The starting design was a 113-residue nanobody directed at a FecR C-terminal domain-containing protein from Fusobacterium. Residues are numbered sequentially along each chain, not by an antibody scheme.

Target sequence: MKRFTLTIFLILNTLIFSSALNRDIDIIDMPLHEVLAVLSKETGKNLICSKEAKDIVIDTYFNKGEDVNSVLQFLAETYDLSLKKENNTTIFIK

Starting nanobody: DVQLVESGGGLVQPGGSLRLSCAASESISSRDSLAWYRQGPGEQRELVAVIYRKDRTYYADSVKGRFTISRDNAKNMVYLLMSNLRPEDTAVYYCNRRGREPWGQGTQVTVSS

Predicted complex (target, then binder):
């Protein structure tokens, strides 16, 4: 019984979703800089892009509960961008 | 400009399956998203499913678990596999680039007991 209680406590720890999307996000032909503004608001992360990348048109969909770092990596790979982390900022570079 | 031609519709019994096809006339790349819409009698056209880059997908709640959108980029084809069909799935089905004009003729799906 005491071990079962510890299991419940571990399950509760997995409910902290500070790094996961809180809703579905449908992106319809939106420039990258606007997409990053939406994701910054949803995640609290500071997300910006280089001048050369700002107007790349994004068309994709993200599910509620997706890991934020996975979402950022997906955007970079899909649109041929590099990620650079500096302090609390992630920069998308063309 | 790209023309999209729907086919594969027909008459089917409830619980049946049907696969719709969407043929692109030219250079629809894997970078474009394509959608299936449907319009029932006297109703507005509604979004059914979308396929995006890297095969990300969206489904309307009414079809989740029953319909599957897929694509074959080598053939410039998008498919909608419809399973466990219901009478309320009766509609003209359209393949389209996220609501952009022009719309195709569509393909009729009729689910009748």
């Amino acid at each position: 019984m005491k071990r079962f209680t510890l299991t419940i406590f571990l399950i509760l720890n997995t409910l902290i979703f500070s790094s996961a999307l809180n809703r579905d996000i449908d992106i319809i032909d939106m420039p990258l800089h606007e997409v990053l503004a939406v994701l910054s608001k949803e995640t609290g992360k500071n997300l910006i892009c280089s001048k050369e990348a700002k107007d790349i048109v994004i068309d994709t969909y993200f599910n509620k509960g997706e890991d934020v770092n996975s979402v950022l990596q997906f955007l970079a790979e899909t649109y041929d961008l590099s990620l650079k982390k500096e302090n609390n900022t992630t920069i998308f570079i063309k | 400009d790209v023309q999209l031609v729907e086919s594969g519709g027909g008459l089917v019994q409830p619980g049946g399956s049907l696969r719709l096809s969407c043929a692109a006339s030219e250079s629809i790349s894997s970078r474009d998203s394509l959608a299936w819409y449907r319009q029932g009698p006297g109703e507005q056209r509604e979004l059914v499913a979308v396929i995006y880059r890297k095969d990300r997908t969206y489904y309307a709640d009414s079809v989740k678990g029953r319909f599957t959108i897929s694509r074959d980029n080598a053939k410039n084809m998008v498919y909608l596999l419809m399973s466990n069909l219901r009478p309320e799935d009766t509609a003209v089905y359209y393949c389209n680039r996220r609501g952009r004009e022009p719309w195709g003729q569509g393909t009729q799906v009729t689910v009748s007991s």

The nanobody sat across acidic strands and a neighbouring helix. Its CDR3 residues Arg98 and Arg100 formed salt bridges, the former with target Asp26 and Asp59, the latter with Asp29, while Ser33 of CDR1 hydrogen-bonded to Asp59. In CDR2, Tyr52 and Tyr58 lay against the target strand carrying Tyr61, Arg53 and Lys54 met the helix around target Thr78, and Arg56 paired with target Glu66. All structures and effects described here came from computation, not experiment.

## Mutant Y52V, R53A

Under Y52V and R53A, predicted affinity rose above that of the starting design. Tyr52 had hydrogen-bonded to target Asp26 and covered Asp59, Thr60 and Tyr61, whereas valine touched only Thr60. Arg53 had rested on target Thr78 and Tyr79, while alanine merely grazed the helix. The binder's Arg31 gained a hydrogen bond to the target's Thr78 backbone. Smaller side chains may have eased the fit, though neither edit was isolated. This mutant became the current lead.

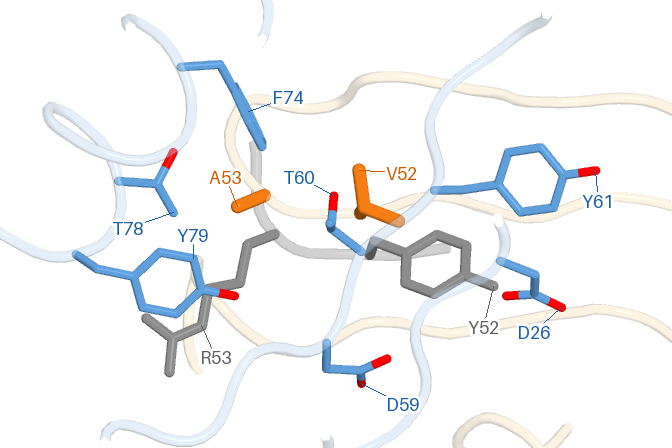
Y52V and R53A near target Asp26, Thr60 and Thr78, with old side chains in gray, new ones in orange and target residues in blue. Here and below, any dashes link polar atoms that lie close in one sampled model; some don't hold up in repeat predictions, and the text doesn't count them.

## Mutant R100I

The binder with R100I was expected to bind less avidly than the current lead, and the edit was dropped. Arginine and isoleucine alike scarcely reached target Asp29 here, so direct contacts explained little. Removing a positive charge near an acidic surface may have mattered, and the binder's Arg56 also lost its hydrogen bond to the target's Tyr61 backbone.

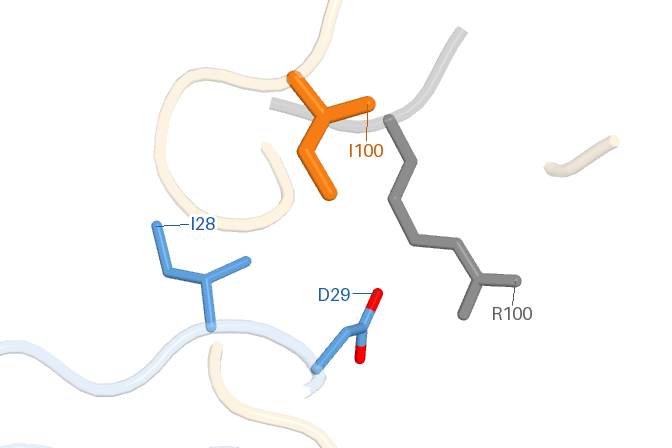
R100I beside target Ile28 and Asp29.

## Mutant Y58M

Taken on its own, Y58M appeared neutral for predicted binding. Methionine still lay against target Tyr61 but gave up the hydrogen bond that tyrosine had made to it. That bond was apparently dispensable, or offset by new ones from binder Ser33 and Arg98. The current lead was unchanged.

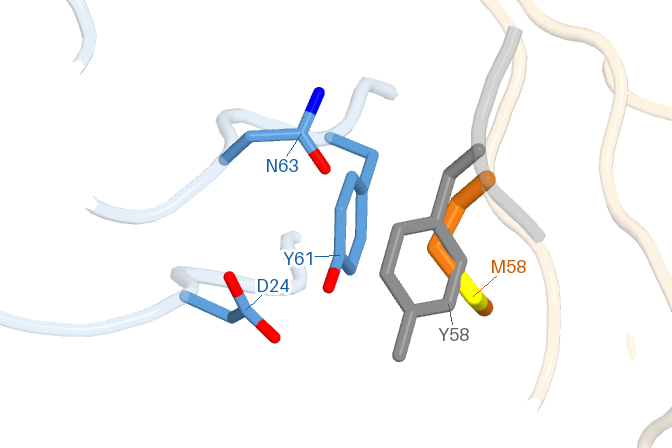
Y58M with target Asp24, Tyr61 and Asn63.

## Mutant Y58G

With Y58G, modelled affinity moved sharply upward. Glycine all but abandoned tyrosine's contact with target Tyr61, but the binder's Val50 and Arg56 now packed against that ring, and Ser33 hydrogen-bonded to target Asp59. Since methionine had brought no gain, removing bulk probably let Tyr61 settle closer to the nanobody. Although binder Arg31 lost its bonds to target Thr78 and Asp80, this mutant became the current lead.

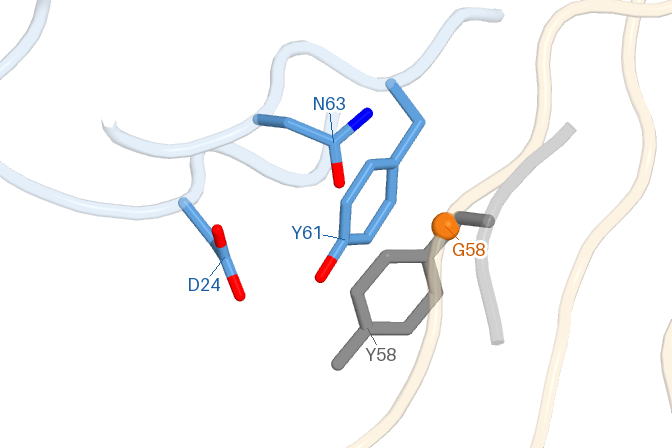
Y58G with target Asp24, Tyr61 and Asn63.

## Mutant V52I

V52I was predicted to bind far less avidly than the current lead and was not kept. Valine had touched target Thr60 alone; isoleucine also reached Tyr61, while the binder's Arg56 lost its packing on that ring. The extra carbon may have crowded a closely fitted site.

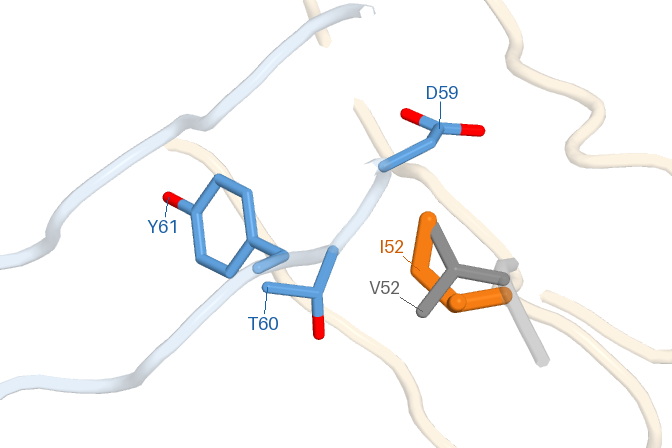
V52I against target Asp59, Thr60 and Tyr61.

## Mutant R98N

By itself, R98N strongly disfavored predicted binding and was set aside. Arg98 had formed salt bridges with target Asp26 and Asp59, hydrogen-bonded to the backbone of Ile27 and Thr60, and rested on Ile28. The nanobody now adopted a different pose, with asparagine hydrogen-bonded to target Tyr61. A short, neutral amide seemingly could not replace the charged anchor.

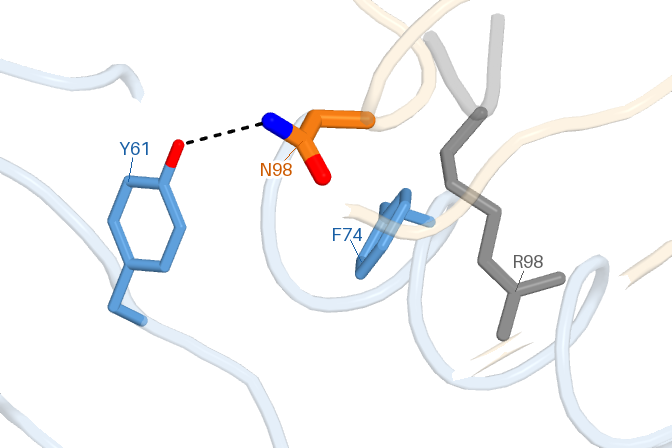
R98N near target Tyr61 and Phe74, with the old binder laid onto the new pose.

## Mutant R31S, G58Y, R98I

Under R31S, G58Y and R98I, computed affinity fell steeply, and no reliable pose emerged. Arg31 had only brushed target Thr78, but the other edits restored bulk beside target Tyr61 and removed the charge facing Asp26 and Asp59. Earlier mutants made both plausible causes. None of these edits was carried forward.

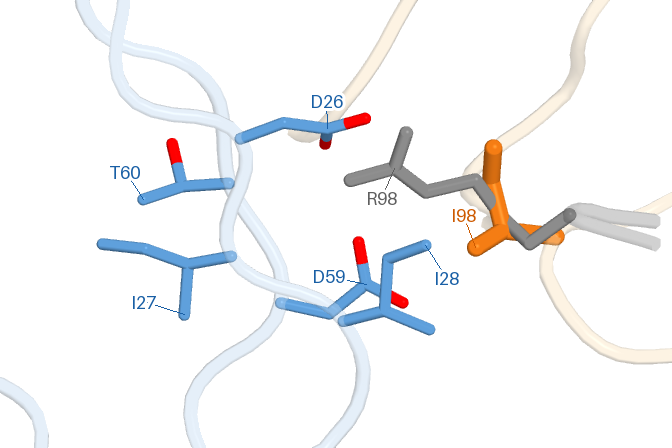
R98I with target Asp26, Ile28 and Asp59, the variant laid onto the earlier design's pose.

## Mutant S33R, L34M, R98N

The binder with S33R, L34M and R98N was expected to bind more avidly than the current lead, and replaced it. Where serine had only hydrogen-bonded to target Asp59, Arg33 formed a salt bridge with Asp26 and lay across Ile28, Asp59 and Thr60. Asn98 gave up the old arginine's network and simply touched Asp59, while position 34 made no steady contact before or after. Binder Arg31 also re-engaged the target helix. Because R98N alone had fared badly, Arg33 had probably taken over the anchoring role, although the share of L34M remained unknown.

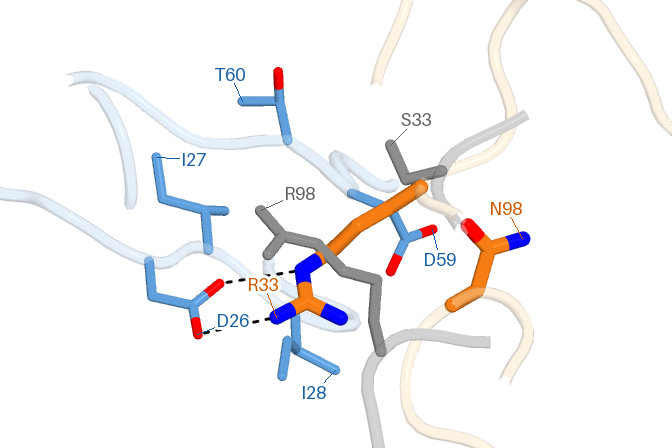
R98N and S33R near target Asp26, Ile28 and Asp59, with the old binder laid onto the new pose.

## Mutant R31S, G99A, R100T

Together, R31S, G99A and R100T heavily disfavored predicted binding and were discarded. Arg31 had bonded to the target's Thr78 backbone, packed on Thr78 and Tyr79, and paired with Asp80; Arg100 had paired with target Asp29 and Asp59. Neither replacement held a steady contact. Ala99 packed against target Ile28, which glycine had only grazed, but this apparently could not offset the loss of the flanking charges.

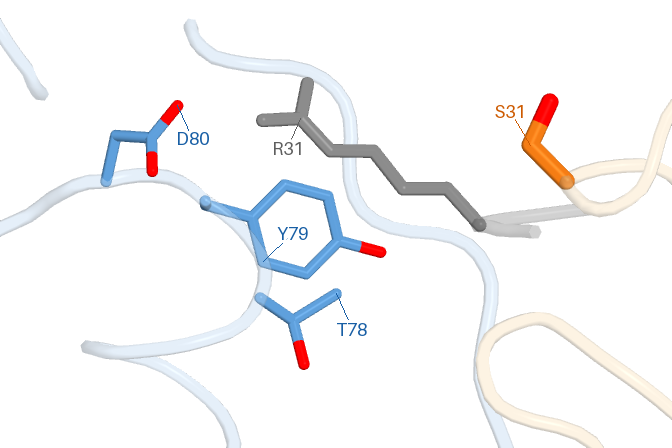
R31S beside target Thr78, Tyr79 and Asp80.

## Mutant K54R, R56M

Under K54R and R56M, predicted affinity hardly moved, and the current lead stood. Arg54 reproduced lysine's salt bridge to target Glu77 and its packing on Phe74. Met56 also stayed against Phe74 but lost the salt bridge to target Glu66. That ion pair therefore seemed expendable, unless Arg54 compensated for it.

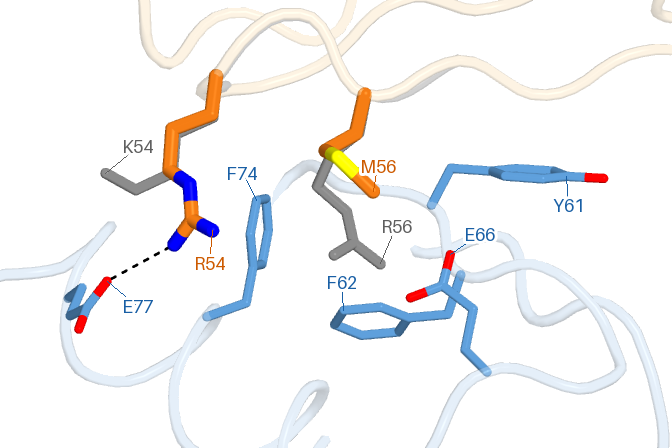
K54R and R56M near target Glu66, Phe74 and Glu77.

## Mutant R31S, V52I

The mutant with R31S and V52I was modelled to bind less avidly than the current lead and was not retained. Serine lost arginine's bonds to target Thr78 and Asp80. Ile52 extended beyond target Thr60 to Tyr61 and Phe74, while binder Ala53 and Lys54 lost their packing on the helix. This again suggested crowding at position 52, though either edit could have contributed.

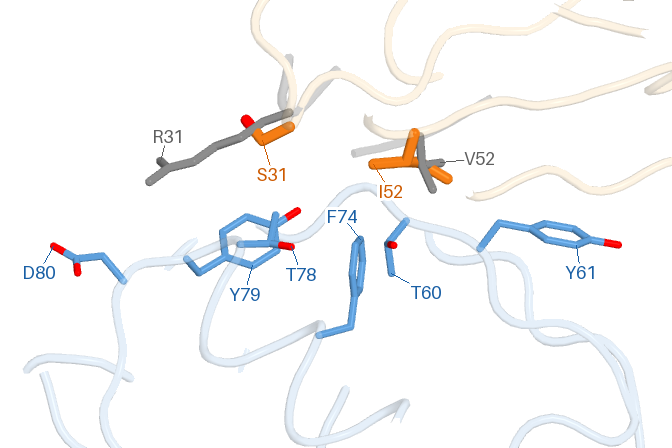
R31S and V52I with target Thr60, Tyr61, Phe74, Thr78 and Asp80.

## Mutant R33K, R100A

As a pair, R33K and R100A appeared to disfavor binding in the prediction, leaving the current lead in place. Lys33 kept the salt bridge to target Asp26 and added hydrogen bonds to the Ile27 and Thr60 backbone, but no longer covered Ile28. Ala100 lost the salt bridges to target Asp29 and Asp59. Given the result with R100I, that missing charge was a likely contributor.

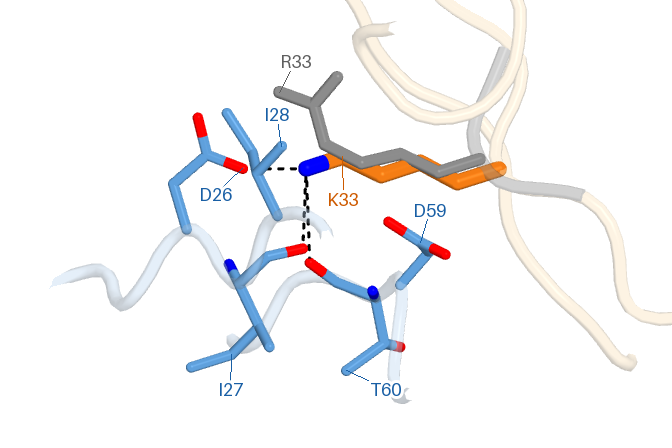
R33K with target Asp26, Ile27, Ile28 and Thr60.

## Mutant R33S, A53R

With R33S and A53R, computed affinity dropped markedly, no dependable pose was found, and both edits were rejected. The edits removed the salt bridge to target Asp26 and put a long side chain where alanine had fitted against target Phe74 and Thr78. Both residues had been tolerated in the starting design, but alongside binder Arg98, so the absence of any anchoring charge was a plausible cause.

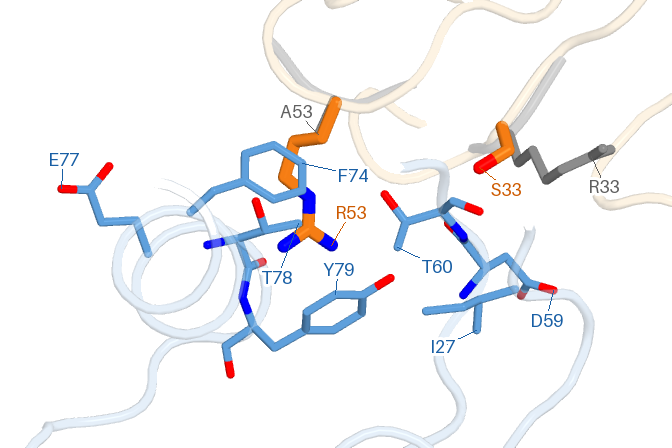
R33S and A53R near target Asp59, Phe74 and Thr78, the variant laid onto the earlier design's pose.

## Mutant R31S, G58Y

The binder with R31S and G58Y was predicted to bind much less avidly than the current lead and was dropped. Ser31 lost the bonds to target Thr78 and Asp80. Tyr58 packed on target Tyr61, which glycine had barely reached, and on Asp24, while binder Lys54 left target Phe74. The result agreed with a preference for open space at position 58, although the edits were not separated.

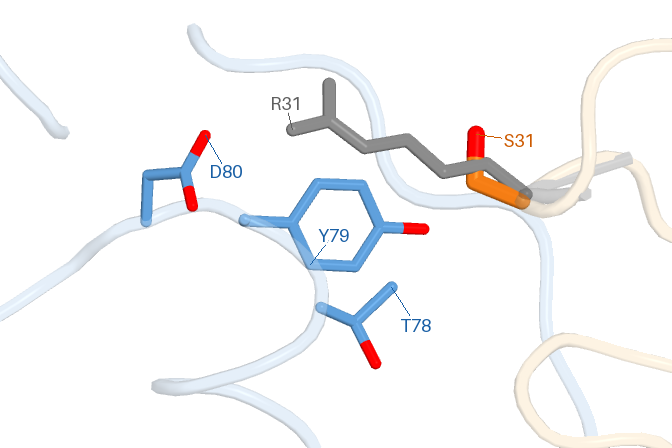
R31S near target Thr78, Tyr79 and Asp80.

## Mutant V52S, R56I

In combination, V52S and R56I strongly disfavored modelled binding, gave no trustworthy pose, and were not kept. Serine put a polar group where valine had packed on target Thr60, and isoleucine replaced the arginine that had met target Glu66 and Phe74. Since a mutant with Met56 had been tolerated, lost charge alone seemed an unlikely cause; isoleucine's branching or the loss of valine's packing fitted better.

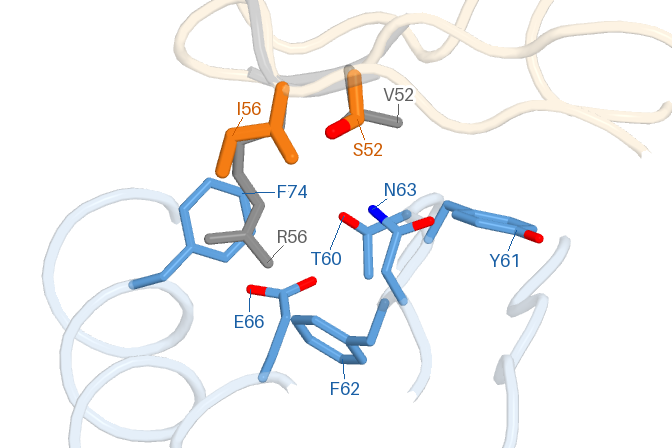
R56I and V52S near target Thr60, Glu66 and Phe74, the variant laid onto the earlier design's pose.

## Mutant R33F

Under R33F, predicted affinity moved far downward, with no convincing pose, and the edit was rejected. Arg33 had paired with target Asp26 while lying over Ile28, Asp59 and Thr60. A rigid, uncharged ring could not supply that salt bridge and was probably ill-suited to a site lined with carboxylates.

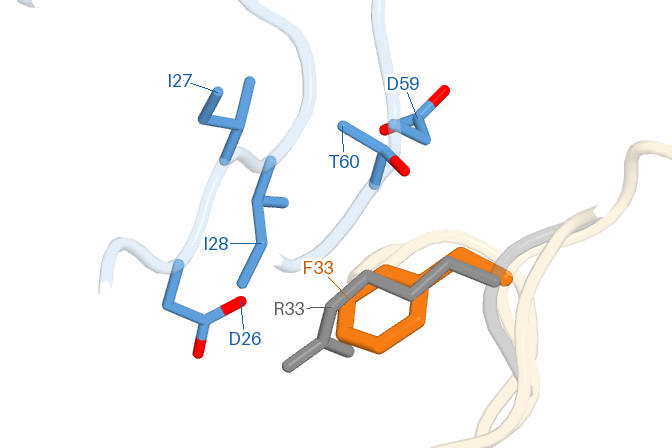
R33F with target Asp26, Ile28 and Asp59, the variant laid onto the earlier design's pose.

## What the predictions favored

The best design carried S33R, L34M, Y52V, R53A, Y58G and R98N. Its interface was confidently modelled, and its predicted binding was far better than that of the start.

Final nanobody: DVQLVESGGGLVQPGGSLRLSCAASESISSRDRMAWYRQGPGEQRELVAVIVAKDRTGYADSVKGRFTISRDNAKNMVYLLMSNLRPEDTAVYYCNRNGREPWGQGTQVTVSS

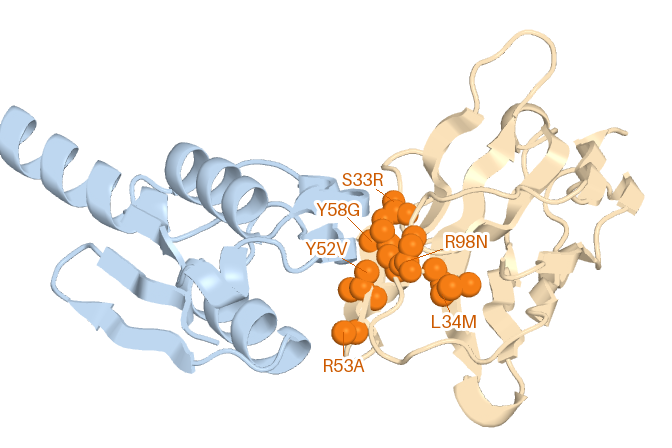
The final complex, with the target in pale blue, the binder in pale orange and side chains that differ from the start as orange spheres.

Above all, the predictions favored a long, positive side chain reaching the target's Asp26 and Asp59 site, supplied by binder position 33 or 98. They also favored Arg100 near target Asp29 and, less certainly because it was never edited alone, Arg31 at target Thr78 and Asp80.

In CDR2 they favored small residues: valine at 52 against target Thr60, alanine at 53 against Phe74 and Thr78, and glycine at 58, leaving room for target Tyr61 to meet binder Val50. Long, flexible side chains suited positions 54 and 56 over target Phe74, with charge seemingly optional at 56. The changes to avoid, on these predictions, were leaving Asp26 without a positive partner, stripping the flanking arginines, and adding bulk at binder positions 52 or 58.